# Side-chain replacements in a minibinder against 30S ribosomal protein S5

This site on 30S ribosomal protein S5 poses a mixed chemical problem. Its helices present nonpolar patches among lysines, arginines and glutamates, while a nearby strand offers backbone hydrogen bonds. A partner, here a 67-residue minibinder, has to accommodate all of these at once. All structures and outcomes below are computed, and none comes from experiment.

Target sequence: MVSESELLKKLRLERRRLKSLNKYQAEAGALKKVPEHSEEELRMIVRANEFGTMTIPARSFLRGAAARNKRHAWRYAASVSVGKIINGELTAMGAYKSISKVMAEGVRHQISIVGPANAPATIKKKGRNEPLVDTGGLRRSIDGRVTTRG

Starting binder sequence: MSIKELIEELVKLFKEVKFKVSFPIGKEEGEIRKPGSIRIELDAREDVLKEQDEIIEELKEVLKKMK

In silico complex, binder last:
Amino acid sequence: MVSESELLKKLRLERRRLKSLNKYQAEAGALKKVPEHSEEELRMIVRANEFGTMTIPARSFLRGAAARNKRHAWRYAASVSVGKIINGELTAMGAYKSISKVMAEGVRHQISIVGPANAPATIKKKGRNEPLVDTGGLRRSIDGRVTTRG
Amino acid sequence: MSIKELIEELVKLFKEVKFKVSFPIGKEEGEIRKPGSIRIELDAREDVLKEQDEIIEELKEVLKKMK
Repeated sequence: MVSESELLKKLRLERRRLKSLNKYQAEAGALKKVPEHSEEELRMIVRANEFGTMTIPARSFLRGAAARNKRHAWRYAASVSVGKIINGELTAMGAYKSISKVMAEGVRHQISIVGPANAPATIKKKGRNEPLVDTGGLRRSIDGRVTTRG
Repeated sequence: MSIKELIEELVKLFKEVKFKVSFPIGKEEGEIRKPGSIRIELDAREDVLKEQDEIIEELKEVLKKMK
């Protein structure tokens, strides 16, 4: 049996734990350096795949991963994390770290599903044409992280 | 409103978290030079923090009157 004072203390503690979520965010994307690509090349590859170009149809792996997962794996991970924060079993930082890993897995999976475009258009690089989509280096660059909000 | 209903509403407010997904692709504040990414934010209601304290004090007064 819990006294009124103990109940109110518990509710205030749970609220404090949940409010800490507002300091951070989870991110996933082409965030990890890889030997295959410069950061500039990765930005170009991500944009070309996500939005397409005049000659290459979109292979939206970020939006596709979100569409596949945001009501499923990612929401479930978030729900589990919220429960653990309430119980004092997880910090907000730890929750976002866990969520970011699940997000990164979803993004890497989505890249495999959409595959390389291998369209006739290529990105000119150092005097030669290269495939606009390189799923090997792109997939290896996918990482998750926790950052502070603005 | 009964005390039970008040407690149930308070529990709901404490546990409410909004799940938001966004796509800051390209140039982003705080992420200059990085490729695009997906963000997930879990928002605990900050607008309830002051209101929660007021509700808690009201609940204490109601519970005193019952005793």

In the starting model, binder Ile38 and Ile40 pair through their backbones with target Ala28 and Ala26, and the binder's first and third helices lie against the target's N-terminal helix. Each variant is built on and compared with the working design, the best so far. Replacements carry forward only where stated.

## 1. Ile25Trp/Ile38Tyr/Ile56Trp

The predicted binding change for Ile25Trp/Ile38Tyr/Ile56Trp is a large decrease. In the working design, binder Ile25 rests on target Phe51, binder Ile56 on target Leu8, and binder Ile38 among target Leu62, Trp74 and Met103. Aromatic rings may be too bulky for this arrangement, but the variant cannot be placed reliably, and no single replacement can be blamed.

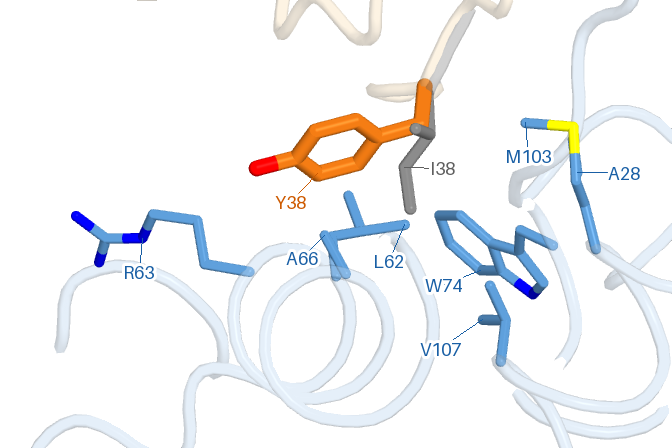
Ile38Tyr, with the old side chain gray, the new one orange, and target residues including Leu62, Trp74 and Met103 blue. Throughout, dashed lines are the polar contacts of just the one model drawn; the description keeps to bonds found in a majority of the models.

## 2. Leu42Ala/Glu46Tyr/Leu49Glu

In the case of Leu42Ala/Glu46Tyr/Leu49Glu, predicted binding suffers. Binder Leu42, on the second strand, originally contacts target Leu21, Ala78 and Tyr96. In the third helix, binder Glu46 forms a salt bridge with target Lys19, and binder Leu49 lies against target Arg15 and Lys19. The new geometry is uncertain, so lost packing and charge pairing are only inferred causes.

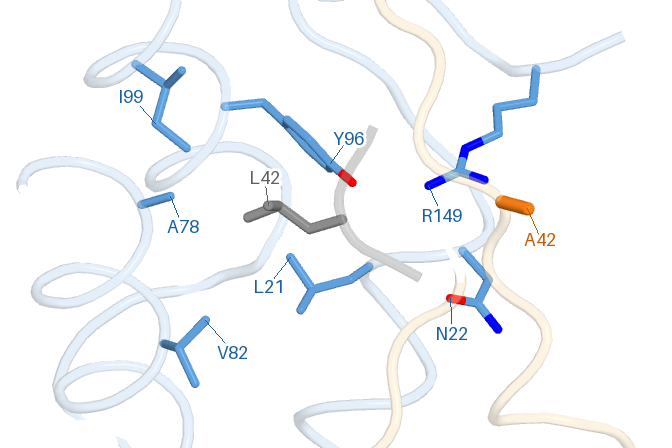
Leu42Ala, superposed on the earlier pose, with target Leu21, Ala78 and Tyr96.

## 3. Leu42Pro/Gln52Met/Leu63Ile

Variant Leu42Pro/Gln52Met/Leu63Ile is predicted to be affinity-lowering. Beforehand, binder Gln52 hydrogen-bonds to target Arg15, binder Leu63 touches target Glu4, and the backbone of binder Leu42 bonds to target Tyr96 and Arg149. Proline lacks an amide hydrogen and may distort the strand, although no dependable model confirms this.

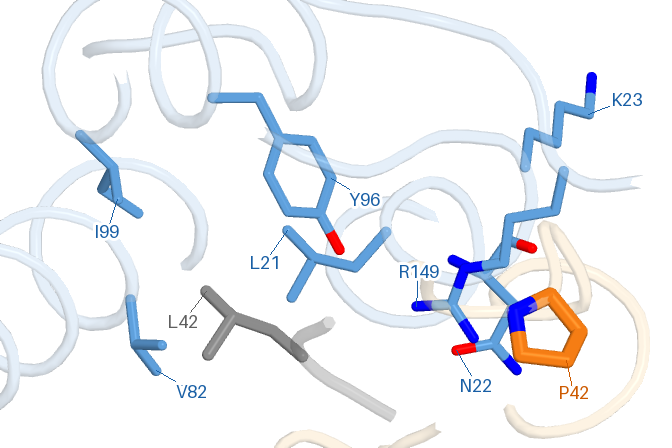
Leu42Pro, superposed on the earlier pose, with target Leu21, Tyr96 and Arg149.

## 4. Phe19His/Asp43Phe/Leu49Arg

The computed verdict on Phe19His/Asp43Phe/Leu49Arg is strongly detrimental. The replacements remove the charge that pairs binder Asp43 with target Arg149 and put a polar ring where binder Phe19 meets target Lys70, Trp74, Arg75 and Ala78. Binder Arg49 could also be repelled by target Arg15 and Lys19. Any of these may contribute, as the complex is not modelled convincingly.

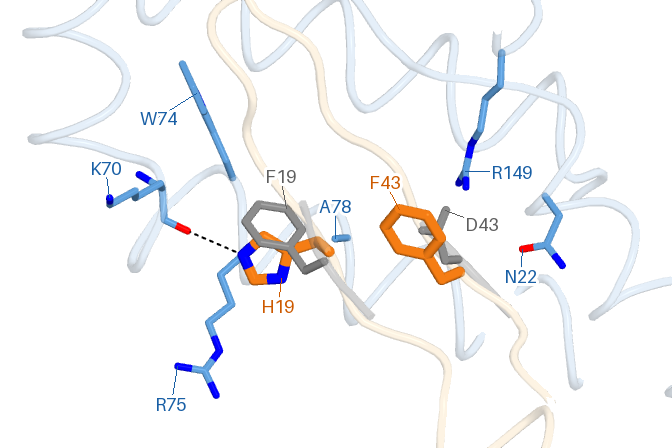
Phe19His and Asp43Phe with target Lys70, Trp74, Arg75 and Arg149.

## 5. Gly36Tyr

With Gly36Tyr, the modelled complex seems about as tightly bound. The binder's loop glycine only grazes the target, whereas tyrosine reaches target Val46, Arg47 and Phe51. Binder Phe14 also gains contact with target Glu14 and Leu18. The contacts do not explain why this extra packing brings no benefit.

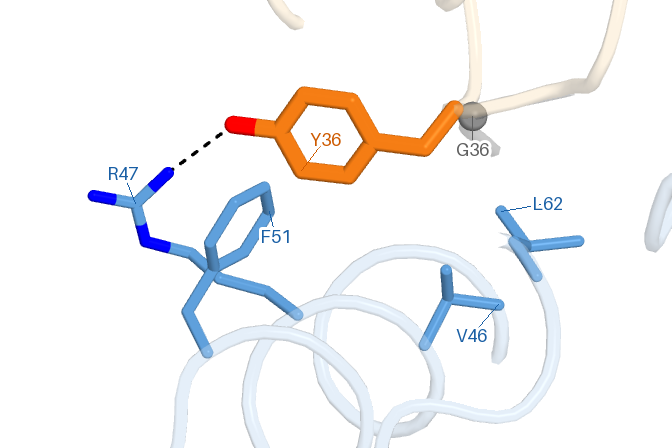
Gly36Tyr with target Val46, Arg47, Phe51 and Leu62.

## 6. Ser37Ala/Ile40Leu/Glu41Ile

The binder receives Ser37Ala/Ile40Leu/Glu41Ile, and the expected outcome for binding is essentially no change. Binder Leu40 keeps the strand pairing and the packing against target Ile99 and Met103, but loses target Trp74. Binder Ala37 picks up target Leu31, binder Ile41 stays against target Arg149, and binder Glu46 loses its hydrogen bond to target Asn22. Small gains and losses may cancel.

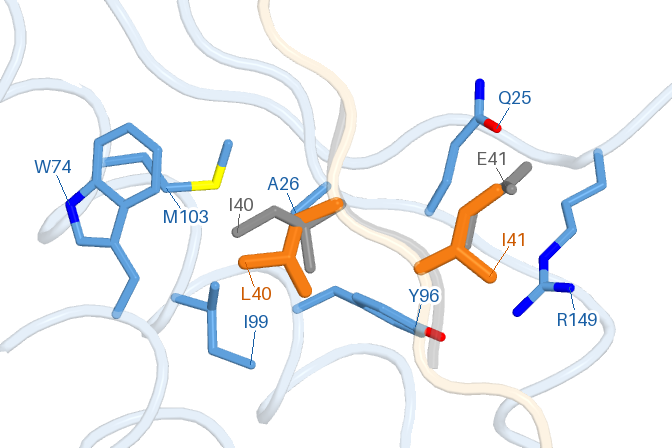
Ile40Leu and Glu41Ile with target Ala26, Trp74, Ile99, Met103 and Arg149.

## 7. Ser37Ala/Glu41Arg/Ala44Gly

For Ser37Ala/Glu41Arg/Ala44Gly, the computed change in binding is a steep decrease. Binder Glu41 originally adjoins target Arg149, while binder Ala44 touches target Leu18 and bonds through its backbone to target Asn22. No trustworthy pose emerges. Because Ser37Ala is tolerated in variant 6, charge repulsion from the arginine or a looser loop at the glycine is the likelier cause.

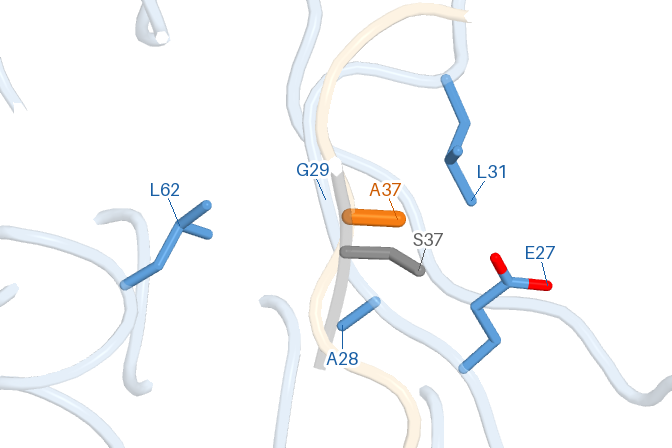
Ser37Ala with target Glu27, Ala28, Gly29 and Leu31.

## 8. Leu59Tyr

As for Leu59Tyr, predicted binding is largely unaffected. Both side chains only brush target Leu8 from the binder's third helix, so the ring appears to add nothing to the interface.

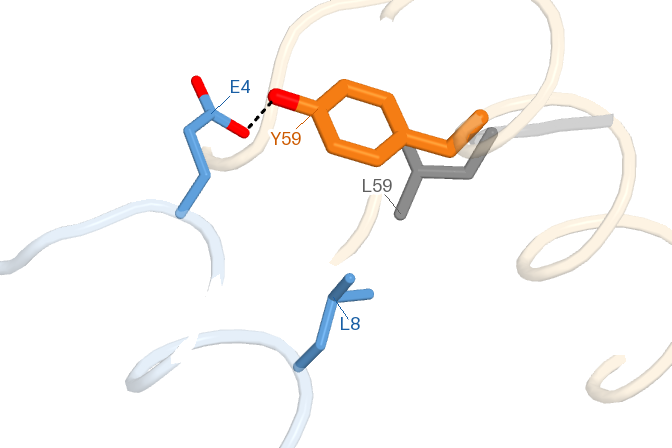
Leu59Tyr with target Glu4 and Leu8, the old binder superposed on the new pose.

## 9. Phe19Leu

Variant Phe19Leu is modelled as affinity-preserving. On the binder's first strand, leucine loses target Trp74 and only skims target Lys70, Arg75 and Ala78. Binder Lys15 also leaves target Ile86. New packing of binder Phe14 against target Glu14 and Leu18 may compensate, or the original ring may matter less than its contacts suggest.

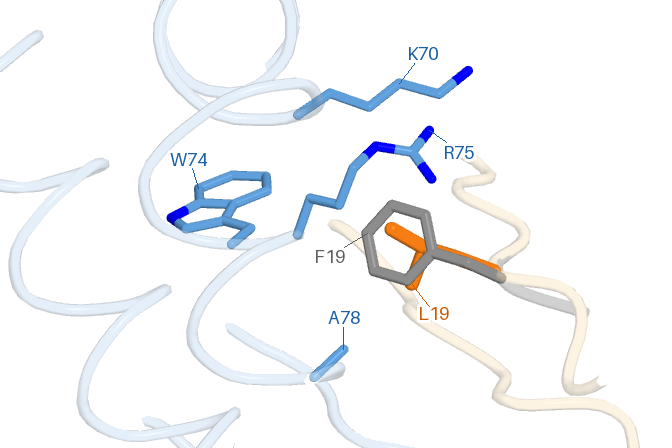
Phe19Leu with target Lys70, Trp74, Arg75 and Ala78.

## 10. Ile38Trp/Ile40Phe/Lys60Trp

The calculation judges Ile38Trp/Ile40Phe/Lys60Trp roughly inconsequential for binding. The pose nevertheless changes, and the backbone bonds to target Ala26 and Ala28 disappear. Binder Trp38 now meets target Glu50, Phe51, Leu62 and Arg63, and binder Phe40 meets target Lys70 and Trp74. Binder position 60 leaves both target Leu8 and its like-charge encounter with target Arg12. Aromatic packing may offset the lost pairing.

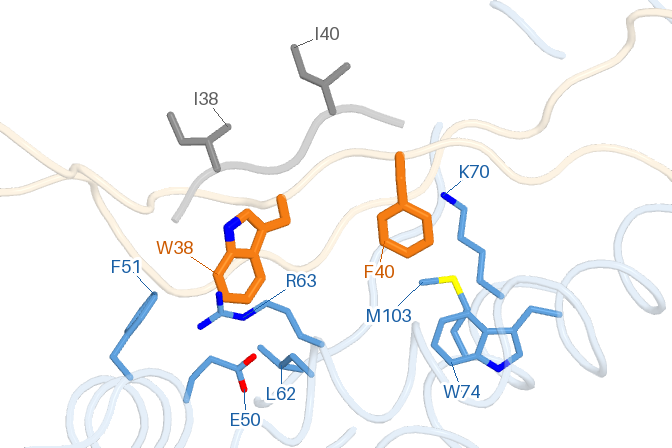
Ile38Trp and Ile40Phe with target Phe51, Leu62, Lys70 and Trp74, the old binder superposed on the new pose.

## 11. Leu59Asp

With Leu59Asp, the predicted complex holds together about as firmly as before. The marginal contact with target Leu8 vanishes, and binder Lys15 and Leu63 part from target Ile86 and Glu4, respectively. Together with variant 8, this suggests that position 59 contributes little in this working design.

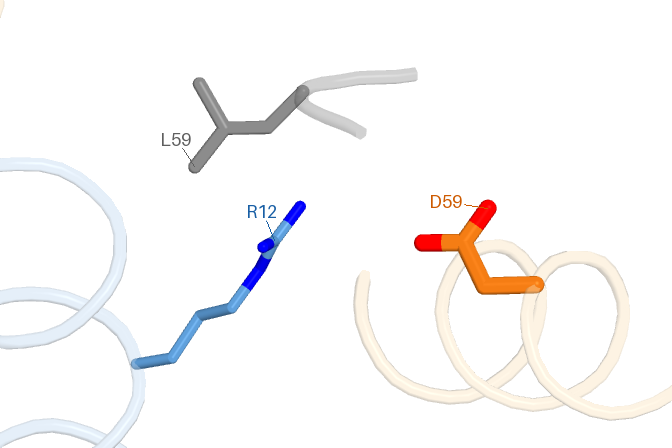
Leu59Asp with target Arg12, the old binder superposed on the new pose.

## 12. Leu6Lys/Ile32Leu/Asp53Leu

The binder receives Leu6Lys/Ile32Leu/Asp53Leu, and the predicted outcome for binding is an improvement. Binder position 53 trades a salt bridge with target Arg15 for packing against the same residue, whose aliphatic stem can suit leucine. Binder position 32, in the second helix, gains a backbone hydrogen bond to target Arg47, while position 6 makes no lasting contact before or after.

Elsewhere, binder Phe14 exchanges target Leu11 for Leu18 and Ile86, binder Val17 loses target Leu21, and binder Lys20 approaches the like charge of target Arg149. The gain cannot be assigned to one replacement, and all three enter the working design.

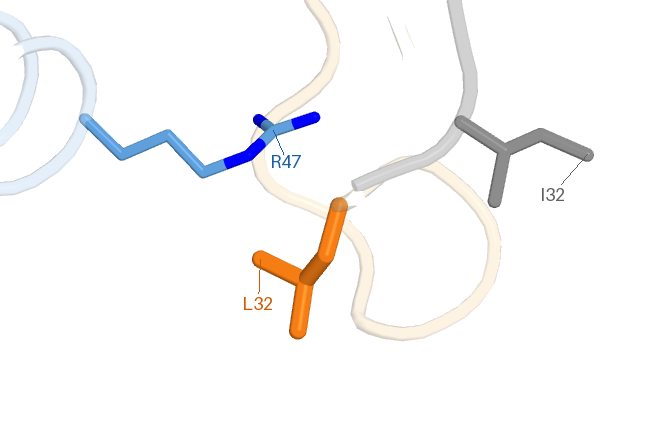
Ile32Leu with target Arg47, the old binder superposed on the new pose.

## 13. Met66Asn

The expected binding change for Met66Asn is negligible. At the end of the binder's third helix, either residue scarcely reaches target Glu4, so there is probably little to gain or lose.

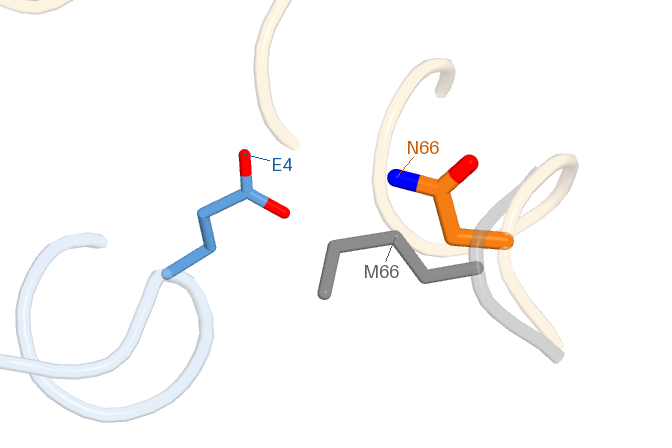
Met66Asn with target Glu4.

## 14. Ile7Leu/Lys15Phe/Leu49Met

In the case of Ile7Leu/Lys15Phe/Leu49Met, computed binding weakens. Binder position 7 loses target Leu7 and Leu11, and position 15 moves from target Ile86 to Leu18. Binder Met49 lies against target Arg15 but lacks the leucine's backbone bond to it and its packing against target Lys19.

Binder Phe14 also loses target Ile86, and binder Glu41 its salt bridge to target Arg149. These losses apparently outweigh the gains, which include a salt bridge between binder Glu57 and target Arg12.

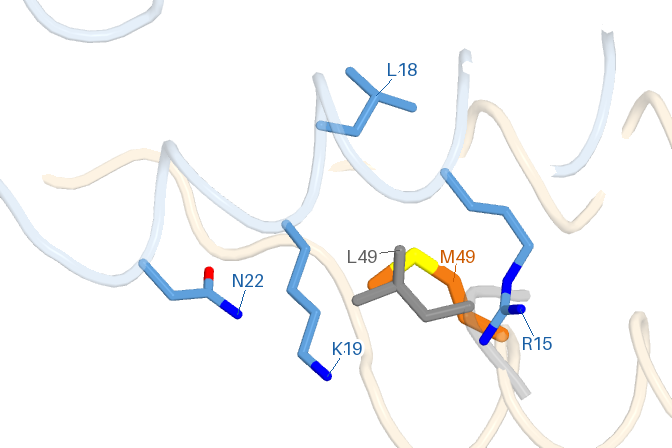
Leu49Met with target Arg15, Leu18, Lys19 and Asn22.

## 15. Phe14Pro/Phe19Met/Leu42Pro

Variant Phe14Pro/Phe19Met/Leu42Pro is predicted to be sharply affinity-lowering. It removes the binder Phe14 ring from target Glu14, Leu18 and Ile86, and the binder Leu42 side chain from target Leu21, Ala78 and Tyr96. Since position 19 tolerates leucine, prolines in a helix and a strand are more plausible causes than the methionine, though the bound arrangement is unresolved.

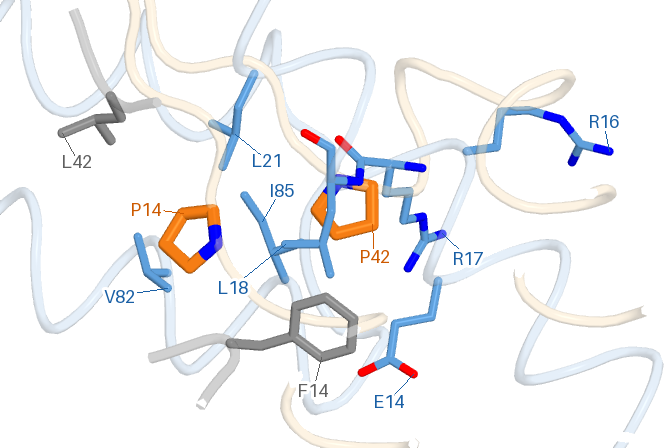
Leu42Pro and Phe14Pro, superposed on the earlier pose, with target Glu14, Leu18, Leu21 and Val82.

## 16. Gln52Met

The computed verdict on Gln52Met is strongly beneficial. In the working design, binder Gln52 hydrogen-bonds to target Glu14 and rests on target Arg15. Methionine gives up that bond but contacts target Leu11, Glu14, Arg15 and Leu18, and binder Ile55 gains target Leu11. The flexible, nonpolar chain probably fills the space between the two leucines and the stems of the charged residues.

The replacement acts alone here and is carried forward. It also occurs in variant 3, where its companions or the different background may mask the benefit.

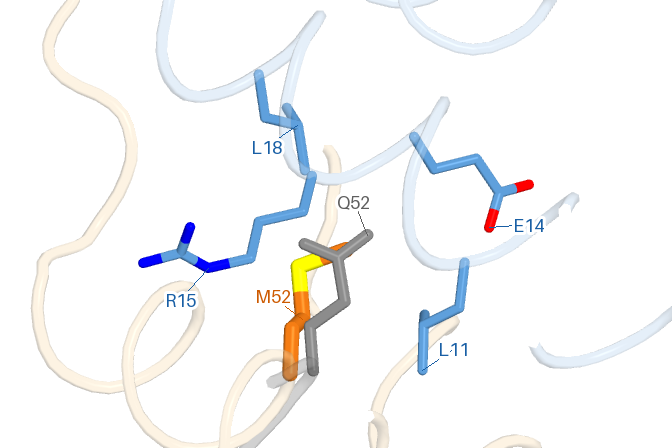
Gln52Met with target Leu11, Glu14, Arg15 and Leu18.

## The resulting design and the target's preferences

The best design overall is variant 16, which carries Leu6Lys/Ile32Leu/Gln52Met/Asp53Leu. Its interface is confidently modelled, and it is predicted to bind far better than the starting binder.

Final binder sequence: MSIKEKIEELVKLFKEVKFKVSFPIGKEEGELRKPGSIRIELDAREDVLKEMLEIIEELKEVLKKMK

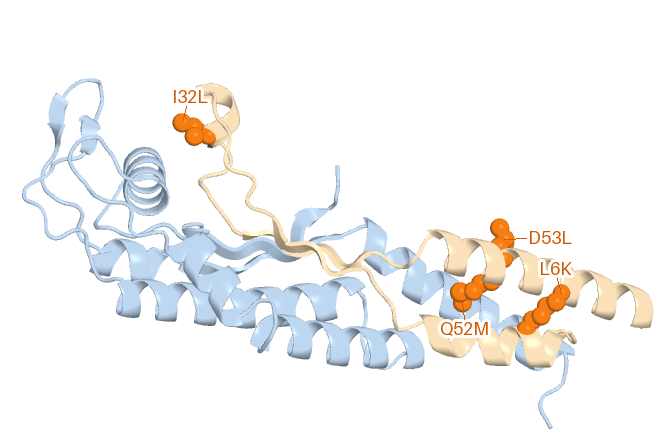
The final complex, with the target pale blue, the binder pale orange and the side chains that differ from the start as orange spheres.

The predictions favor nonpolar coverage of the target's N-terminal helix, including the stems of its charged residues. Methionine at binder position 52 has the clearest support, whereas leucine at 53 is supported only in combination. Binder Ile7, Phe14, Leu49 and Ile56 extend this surface. Along the binder's second strand, the favored model has aliphatic residues at 38 and 40 with their backbone pairing intact, leucine at 42, and aspartate at 43 facing target Arg149, followed by alanine at 44. Binder positions 19, 36, 59 and 66 tolerate the single replacements tried, without predicted gain.

The predictions disfavor combinations that shorten binder Leu42, put proline at 14 or 42, replace Leu49, bring positive charge toward target arginines, or add large rings at 25, 38 and 56 together. Each of these cautions rests on variants with several replacements, so the individual costs remain uncertain.